# Redesigning an antibody Fv against AF_2093

The starting design is an antibody Fv with no reliably predicted way of sitting on its target, the uncharacterized protein AF_2093 from Archaeoglobus fulgidus. All structures and binding effects here are computed, not measured in a laboratory.

Target: MDVEIVEELSKMLAGRKAVTEEEIRRKAIRCALKIMGARLVGIDAELIEDVTCSLIDCPITLKSLHFSEKVKIGDVLFYHPHVIKPEKEDFEQAYFEYKQSKKFLDAFDIMREVTDRFFEGYEAEGRYMRKYTKDGRNYYAFFSTIDDTFEDVDIHLRMVDEVDGDYVVIVPTENELNPFLKFFKQYSEDAKRAGLKIWVVNPDEKTIDPFIGYPKDFRLLKGFKN

Starting design: VH: EVQLVESGGGLVKPGGSLRLSCAASGFTFSFYWMSWVRQAPGKGLEWVGRIKSKEDGGTTDYAAPVKGRFTISRDDSKNTLYLQMNSLKTEDTAVYYCTTGYDYLRGWPLDYWGQGTLVTVSS VL: DIVMTQSPDSLAVSLGERATINCKSSQSVLYSSDNKNYLAWYQQKPGQPPKLLMYWASTLESGVPDRFSGSGSGAEFTLTISSLQAEDVAIYYCQQYYSTYTFGGGTKVEIK

Predicted complex (target, then binder):
């Protein structure tokens, strides 16, 4: 399980000469979804921590990337492979990914809080994919960003059919609308046809709104009034 | 290709002022801390000062001989580093180099250097 | 400030022979948290800006010939050119980057 996720994460990061722990953690969660699907509900924070550490400190497979060297530039700690000196472009790419990753990780607990409130009265289980159950009805919420959801759309489309219940991707607001418009233009019809739901949390206002798709249970529609 | 091109050097009288510029290209200027290093004719290298990136607070540090007289600034929109030199002395006569530098735990070596610009302080 | 002292001030070496340059810092530049020596070597040819040769005391910068090597730890360091070539005639500077920057006085290397 850990080995498969570490190897998939290493493929995702192939060719990178500089990364941050935040990027590794964000992408580890995405790889865990790809490998485990709905079983991700049963995974605690220590698995993602262990996967992250295996790329930085203690490789658990020969196919793993190993970012053993540290570079602090400003307040950001970068990691790079031994004996490789990253170039400025490598740090620029890593910094771009860091900003996305930090925004997601900082918003994660708020997104979970807002989603728990939306599903008030449901039993909740899981961290990175959160299962909400009431009266035999299940909703599976996966926390991501709209840009990552764009890249992973085929995985999310499969998840709609694979979970026992409804599948929804929860994403935070962005500073600009362009990522949402890009997703809408390219994938909105496919997502609607497949039943993929994408809901947007504003972490500052603590609101949740549908971007794609509504819950089947019309009683939940009241939760979008904020 | 990384390029650092200094300009603004010349002859100035003691007590005078001069402003040096360094045009940067081939890398993301706003990401890096920048330094000035000088070399008097026939002498060794001397670090003058540094400015941090805006994200790291944009603060400056100076070597003791120039503190209070020199001011480093940057304009990230123009990819340009500046050195304002006031109250110039004859011992400030040197070739001034623009260099890249940033913090890796304790520091990082000066990777890239411009060709330098000559400042001559003479009566 | 960390004072860097180089020796000798100048060195004449026959083509193909070994050149050795010493550098001493007034305090250790080994950082215990990462076990790295924050020491660099630069080469400066006449009329040119300095060029970074190596960092972390012994790590060669990209494109630097393997006849250049660095050794030492803590406060004492050595730059070695195993077989001097004509293009190696230059002034060599050591530099600490443990706390701001301080350069050694330089060592001029010439062909004997």
């Amino acid at each position: 399980m850990d080995v498969e996720i570490v190897e998939e994460l290493s493929k995702m990061l192939a060719g990178r000469k500089a990364v941050t722990e935040e990027e590794i953690r964000r992408k580890a969660i995405r790889c865990a979804l790809k490998i485990m699907g709905a079983r991700l509900v049963g995974i605690d924070a220590e698995l993602i921590e262990d996967v992250t550490c295996s790329l930085i400190d203690c490789p658990i497979t020969l196919k793993s990337l190993h970012f053993s060297e540290k570079v602090k530039i400003g307040d950001v700690l970068f990691y790079h492979p031994h004996v490789i000196k990253p170039e400025k472009e490598d740090f620029e790419q890593a910094y771009f990914e860091y900003k996305q990753s930090k925004k997601f990780l900082d918003a994660f607990d708020i997104m979970r809080e807002v989603t728990d409130r939306f599903f008030e009265g449901y039993e909740a289980e899981g961290r990175y994919m959160r299962k909400y159950t009431k009266d035999g009805r299940n909703y599976y919420a996966f926390f991501s960003t709209i840009d990552d959801t764009f890249e992973d759309v085929d995985i999310h489309l499969r998840m709609v059919d694979e979970v026992d219940g409804d599948y929804v991707v929860i994403v935070p607001t962005e500073n600009e609308l362009n990522p949402f418009l890009k997703f809408f233009k390219q994938y909105s019809e496919d997502a609607k046809r497949a039943g993929l739901k994408i809901w947007v949390v504003n972490p500052d206002e603590k609101t949740i709104d549908p971007f794609i798709g509504y819950p089947k249970d019309f009683r939940l529609l009241k939760g979008f009034k904020n | 290709e990384v390029q650092l091109v200094e300009s603004g050097g010349g002859l100035v009288k003691p007590g005078g002022s001069l402003r040096l510029s360094c045009a940067a290209s081939g890398f993301t200027f706003s990401f890096y801390w920048m330094s000035w290093v000088r070399q008097a004719p026939g002498k060794g290298l001397e670090w003058v000062g540094r400015i941090k990136s805006k994200e790291d607070g944009g603060t400056t540090d100076y070597a003791a001989p120039v503190k209070g007289r020199f001011t480093i600034s940057r304009d990230d929109s123009k990819n340009t580093l500046y050195l304002q030199m006031n109250s110039l002395k004859t011992e400030d006569t040197a070739v001034y180099y623009c260099t890249t530098g940033y913090d890796y735990l304790r520091g990082w070596p000066l990777d890239y250097w411009g060709q330098g610009t000559l400042v001559t302080v003479s009566s | 400030d960390i004072v860097m002292t180089q020796s000798p001030d100048s060195l004449a070496v026959s083509l193909g022979e070994r050149a050795t340059i010493n550098c001493k810092s007034s305090q250790s530049v080994l950082y215990s948290s990462d076990n790295k020596n924050y020491l660099a070597w630069y080469q400066q040819k006449p009329g040119q800006p300095p060029k970074l040769l190596m960092y972390w005391a012994s790590t060669l910068e990209s494109g630097v010939p393997d006849r250049f090597s660095g050794s030492g730890s803590g406060a004492e360091f050595t730059l070695t050119i195993s077989s001097l070539q004509a293009e190696d005639v230059a002034i060599y500077y050591c530099q600490q980057y443990y706390s701001t920057y301080t350069f050694g006085g330089g060592t001029k290397v010439e062909i004997k």

Numbering is sequential along each chain. Binder residues are marked heavy or light, and the template is the best design so far.

## 1. Heavy T100R, Y104F and L105S

All three replacements lie in CDR-H3, whose original contacts are unknown without a dependable pose. Predicted affinity is far higher, and this variant becomes the template.

Heavy F104 nestles against target I73, F78, F91 and Y95, a hydrophobic patch that plausibly prefers a ring without a hydroxyl. Heavy S105 hydrogen-bonds to the target D75 backbone, while heavy R100 sits near the likewise positive target K88. No single replacement can take the credit.

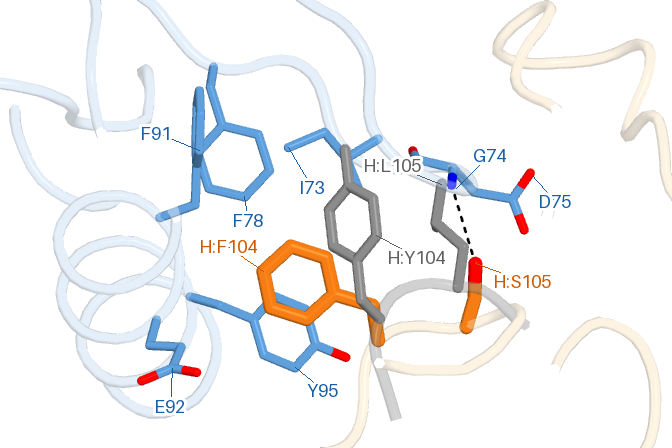
Heavy Y104F and L105S near target I73, D75, F78, F91 and Y95, with the old binder overlaid on the new pose, old side chains gray, new ones orange and target residues blue. Only one of the repeated predictions is pictured each time, with dashes for its possible hydrogen bonds; the description keeps to bonds found in a majority of the models.

## 2. Heavy F31Y and E55Y

Heavy F31 in CDR-H1 rests on target F96. Heavy E55 in CDR-H2 forms a salt bridge with target K103 and a backbone hydrogen bond to target N175. The prediction is about level, so the template stays.

Both tyrosines lie against target F96. The added aromatic contact may offset the lost polar ones.

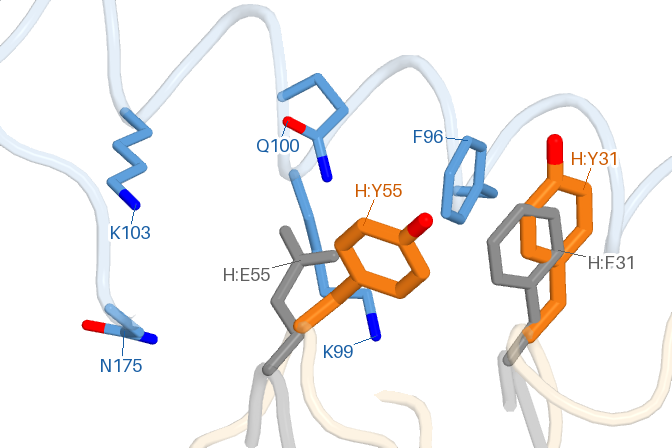
Heavy E55Y and F31Y beside target F96, K103 and N175.

## 3. Heavy F31Y, light K36R and T59E

Heavy F31 touches target F96, light K36 in CDR-L1 leans on target I73, and light T59 in CDR-L2 has no stable partner. Predicted affinity hardly moves, and nothing is kept.

Light R36 hydrogen-bonds to the target K72 backbone and light E59 pairs with target K85. Heavy E55, however, loses its links to target K103 and N175, perhaps cancelling those gains.

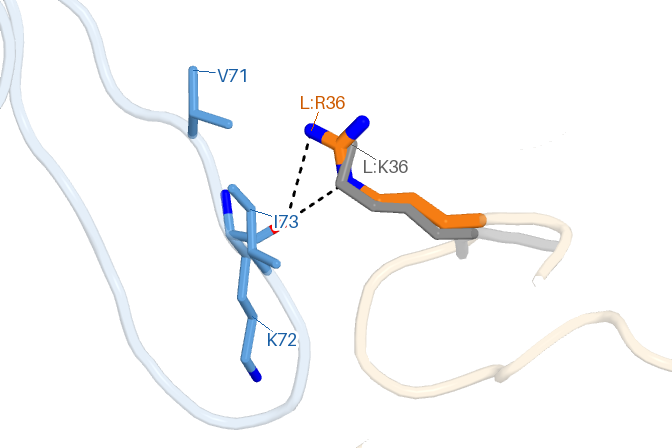
Light K36R beside target V71, K72 and I73.

## 4. Heavy R100T, light T59Y and L60R

Heavy R100 lies near target K88, while light T59 and L60 in CDR-L2 make no lasting contact. This variant comes out far behind in the prediction and is dropped.

None of the new residues engages the target steadily. Heavy E55 also loses target K103, and light K36 loses target I73. The heavy-chain arginine may matter despite its positive neighbour, though the light-chain replacements could share the blame.

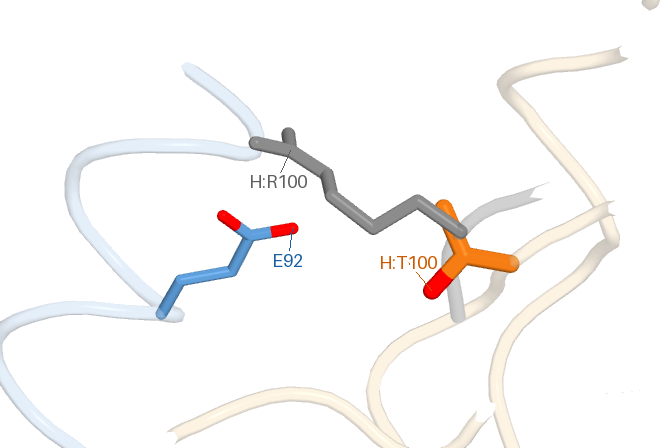
Heavy R100T near target E92.

## 5. Heavy R106K

Heavy R106 in CDR-H3 only grazes target G74. With lysine, predicted affinity is slightly higher, and the replacement joins the template.

Heavy K106 brushes the same glycine just as lightly, so the contacts do not explain the gain.

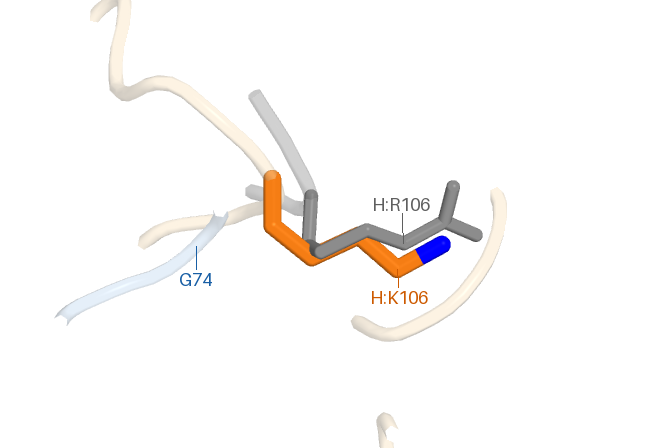
Heavy R106K beside target G74.

## 6. Light S33K

Light S33 in CDR-L1 hydrogen-bonds to target K72, D75 and the G74 backbone. Predicted affinity is lower with lysine, so serine stays.

Light K33 gains a salt bridge with target D75 but gives up those hydrogen bonds, and light Y31 and K36 lose their packing. A small hydroxyl probably fits this target loop better than a long charged side chain.

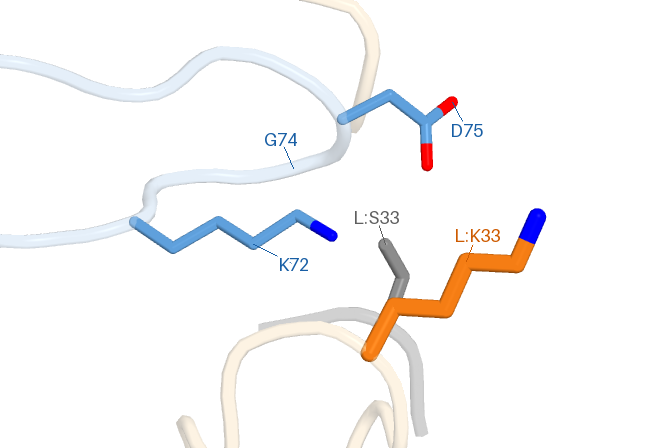
Light S33K with target K72, G74 and D75.

## 7. Light T59E

Light T59, which has no regular target contact, is now replaced alone. The variant falls behind in the prediction and is set aside.

Light E59 forms a salt bridge with target K85, but heavy Y102 loses its contacts with target E92 and F96. Although other contacts appear, the new pairing may shift CDR-H3 unfavorably.

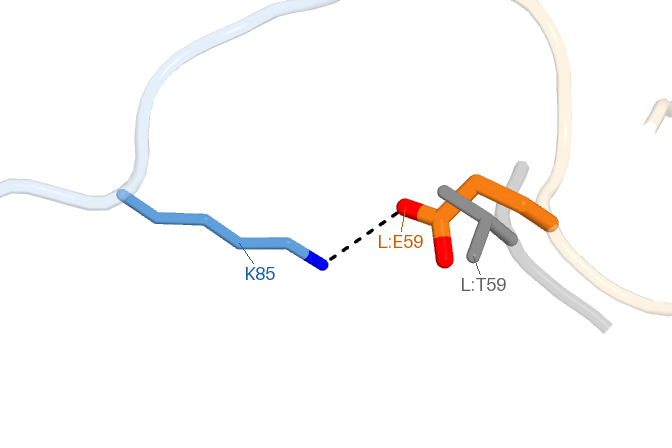
Light T59E beside target K85.

## 8. Heavy F31Y and light T59E

Heavy F31 sits against target F96, and light T59 is unengaged. Predicted affinity is essentially unchanged, and the template stands.

Heavy Y31 keeps the ring contact and light E59 reaches target K85, while heavy Y32 and R100 lose their bonds to target E92. Again, one gain seems to be paid for elsewhere.

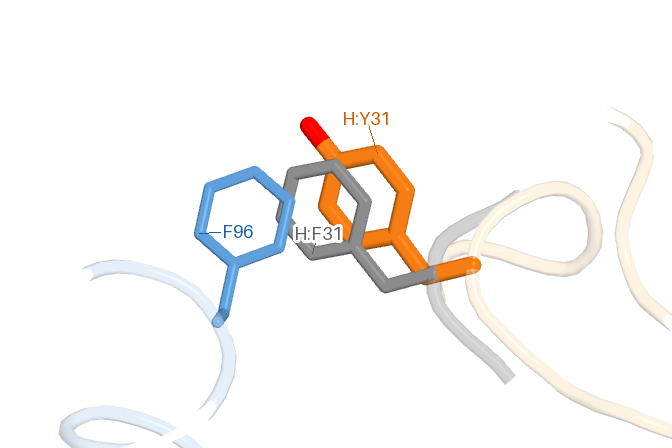
Heavy F31Y against target F96.

## 9. Heavy S30R and F31Y, light K36R and S62K

In CDR-H1, heavy S30 has no steady partner and heavy F31 meets target F96. Light K36 touches target I73, and light S62 in CDR-L2 skims target E87. The variant comes out slightly ahead in the prediction, and all four replacements enter the template.

Light K62 now packs against target E87 and forms a salt bridge with it, a plausible but unisolated source of the gain. Light R36 bonds to the target K72 backbone, heavy Y31 stays on target F96, and heavy R30 just reaches target E176.

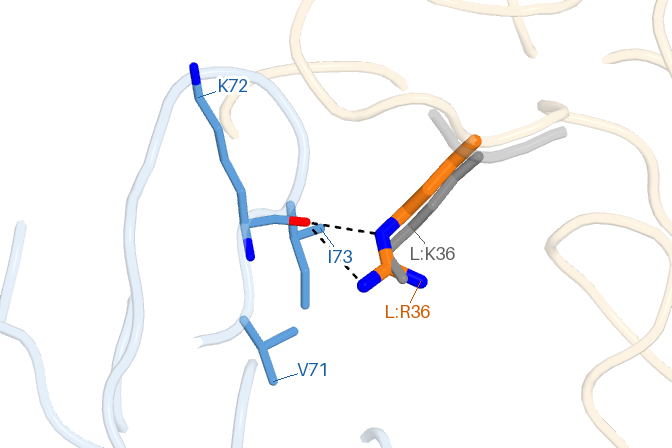
Light K36R alongside target V71, K72 and I73.

## 10. Heavy G101S and light T59E

Neither heavy G101 in CDR-H3 nor light T59 contacts the target consistently. The prediction is roughly a tie, leaving the template unchanged.

Heavy S101 finds no partner, and light E59 pairs with target K85. Contacts gained and lost across the heavy loops appear to balance.

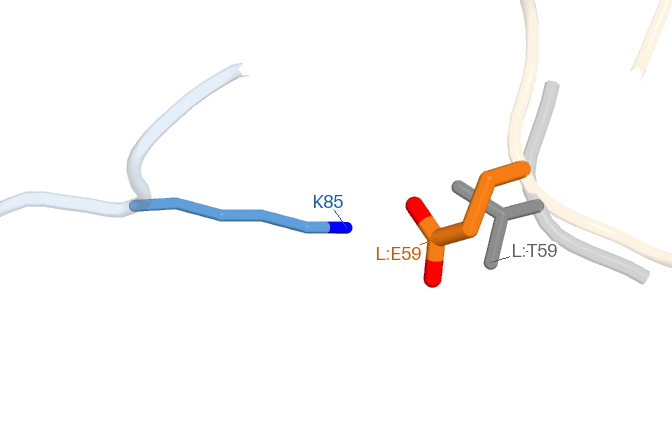
Light T59E near target K85.

## 11. Heavy E55Y, light N35E and T59E

Heavy E55 holds target K103 and N175, whereas light N35 in CDR-L1 and light T59 lack stable contacts. Predicted affinity stays about the same, and none of the replacements is retained.

Heavy Y55 trades its polar links for packing on target F96, again apparently an even exchange. Light E59 bridges to target K85, and light E35 remains free.

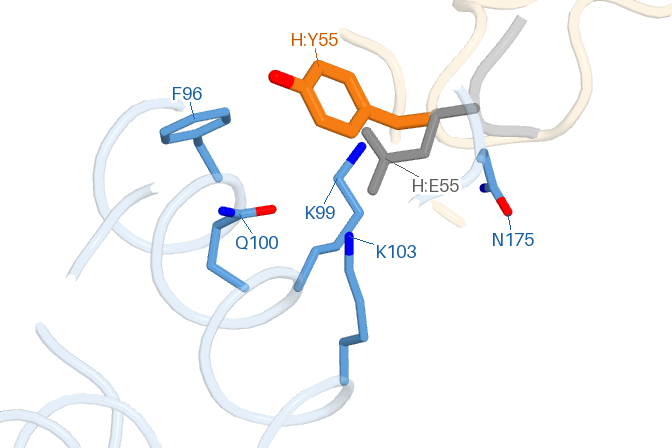
Heavy E55Y with target F96, K103 and N175.

## 12. Light N35E and T59E

Here only the unengaged light N35 and T59 are replaced. The variant draws about level in the prediction and is not adopted.

The salt bridge from light E59 to target K85 is the only contact change. An exposed ion pair may barely repay the cost of displacing water.

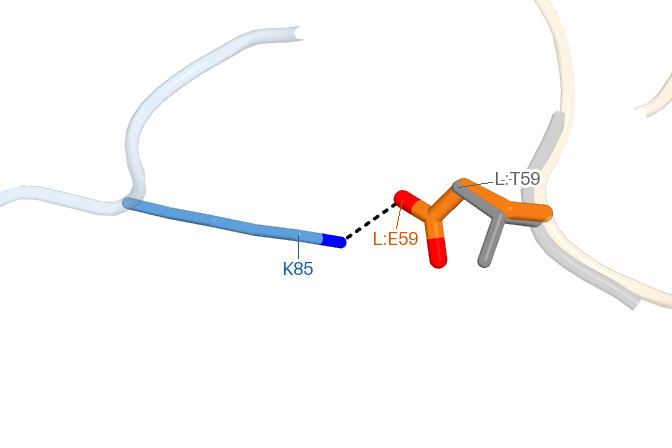
Light T59E next to target K85.

## 13. Heavy G101D, light N35E and T59E

None of the three original residues has a persistent target contact. Predicted affinity is slightly lower, so the template holds.

The new acids find no steady partners either, even light E59. Among several shifts in CDR-H3, heavy Y102 loses target Y95 and heavy F104 loses target F78. Since only the aspartate distinguishes this variant from the previous one, it probably unsettles the loop.

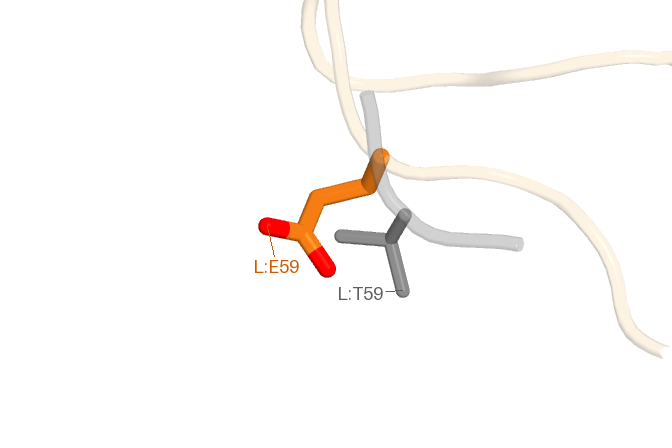
Light T59E, with no target residue close enough to draw.

## 14. Heavy S53T and light N35E

Heavy S53 in CDR-H2 and light N35 both lack a regular target partner. There is no clear change in predicted affinity, and neither replacement is kept.

The new side chains also stay unengaged, which likely explains the flat result, although some other contacts shift.

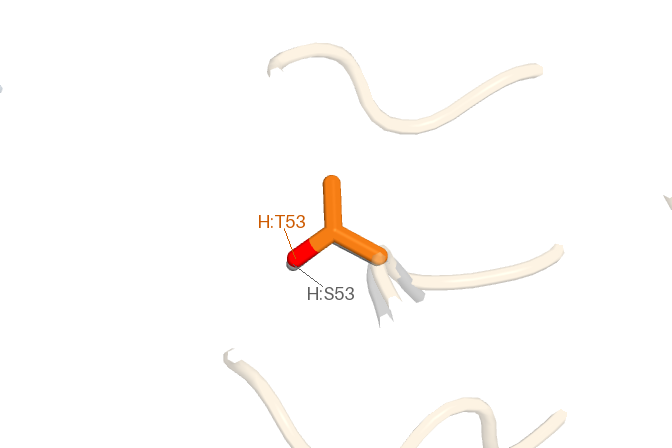
Heavy S53T, with no target residue within drawing range.

## The final design and what the predictions favor

The best design is variant 9, far ahead of the start in the prediction and with a confidently modelled interface. It carries heavy S30R, F31Y, T100R, Y104F, L105S and R106K, plus light K36R and S62K.

Final design: VH: EVQLVESGGGLVKPGGSLRLSCAASGFTFRYYWMSWVRQAPGKGLEWVGRIKSKEDGGTTDYAAPVKGRFTISRDDSKNTLYLQMNSLKTEDTAVYYCTRGYDFSKGWPLDYWGQGTLVTVSS VL: DIVMTQSPDSLAVSLGERATINCKSSQSVLYSSDNRNYLAWYQQKPGQPPKLLMYWASTLEKGVPDRFSGSGSGAEFTLTISSLQAEDVAIYYCQQYYSTYTFGGGTKVEIK

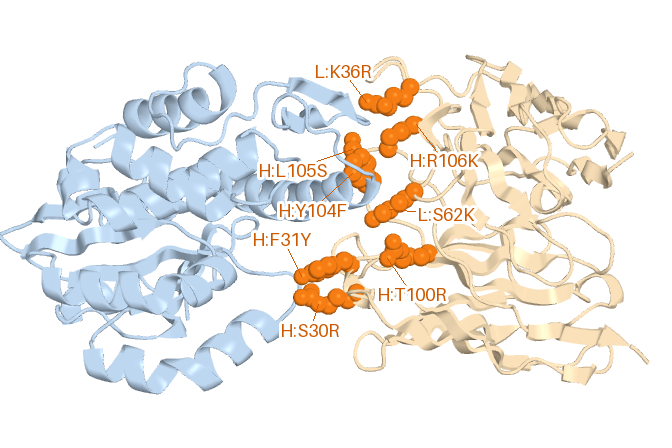
The final complex, with the target pale blue, the binder pale orange and side chains that differ from the start as orange spheres.

The predictions favor a CDR-H3 that combines a hydrophobic ring at heavy 104, against target I73, F78, F91 and Y95, with a small polar residue at heavy 105 and arginine at heavy 100, which pairs with target E92. Aromatic heavy Y102 and W108 cover the same target helix, and either phenylalanine or tyrosine at heavy 31 suits target F96. The target K72–D75 segment calls for hydrogen bonding, particularly from a small residue such as light S33.

Complementary charges surround this core. Heavy E55, D56 and D111 meet target K103, K99 and K88 respectively, and light K62 meets target E87, although heavy 55 also tolerates tyrosine.

The predictions argue against lysine at light 33 and, more mildly, aspartate at heavy 101. Glutamate at light 59 never appears in an improved variant despite its usual salt bridge, so a new charge pair is best judged by what happens to the rest of the interface.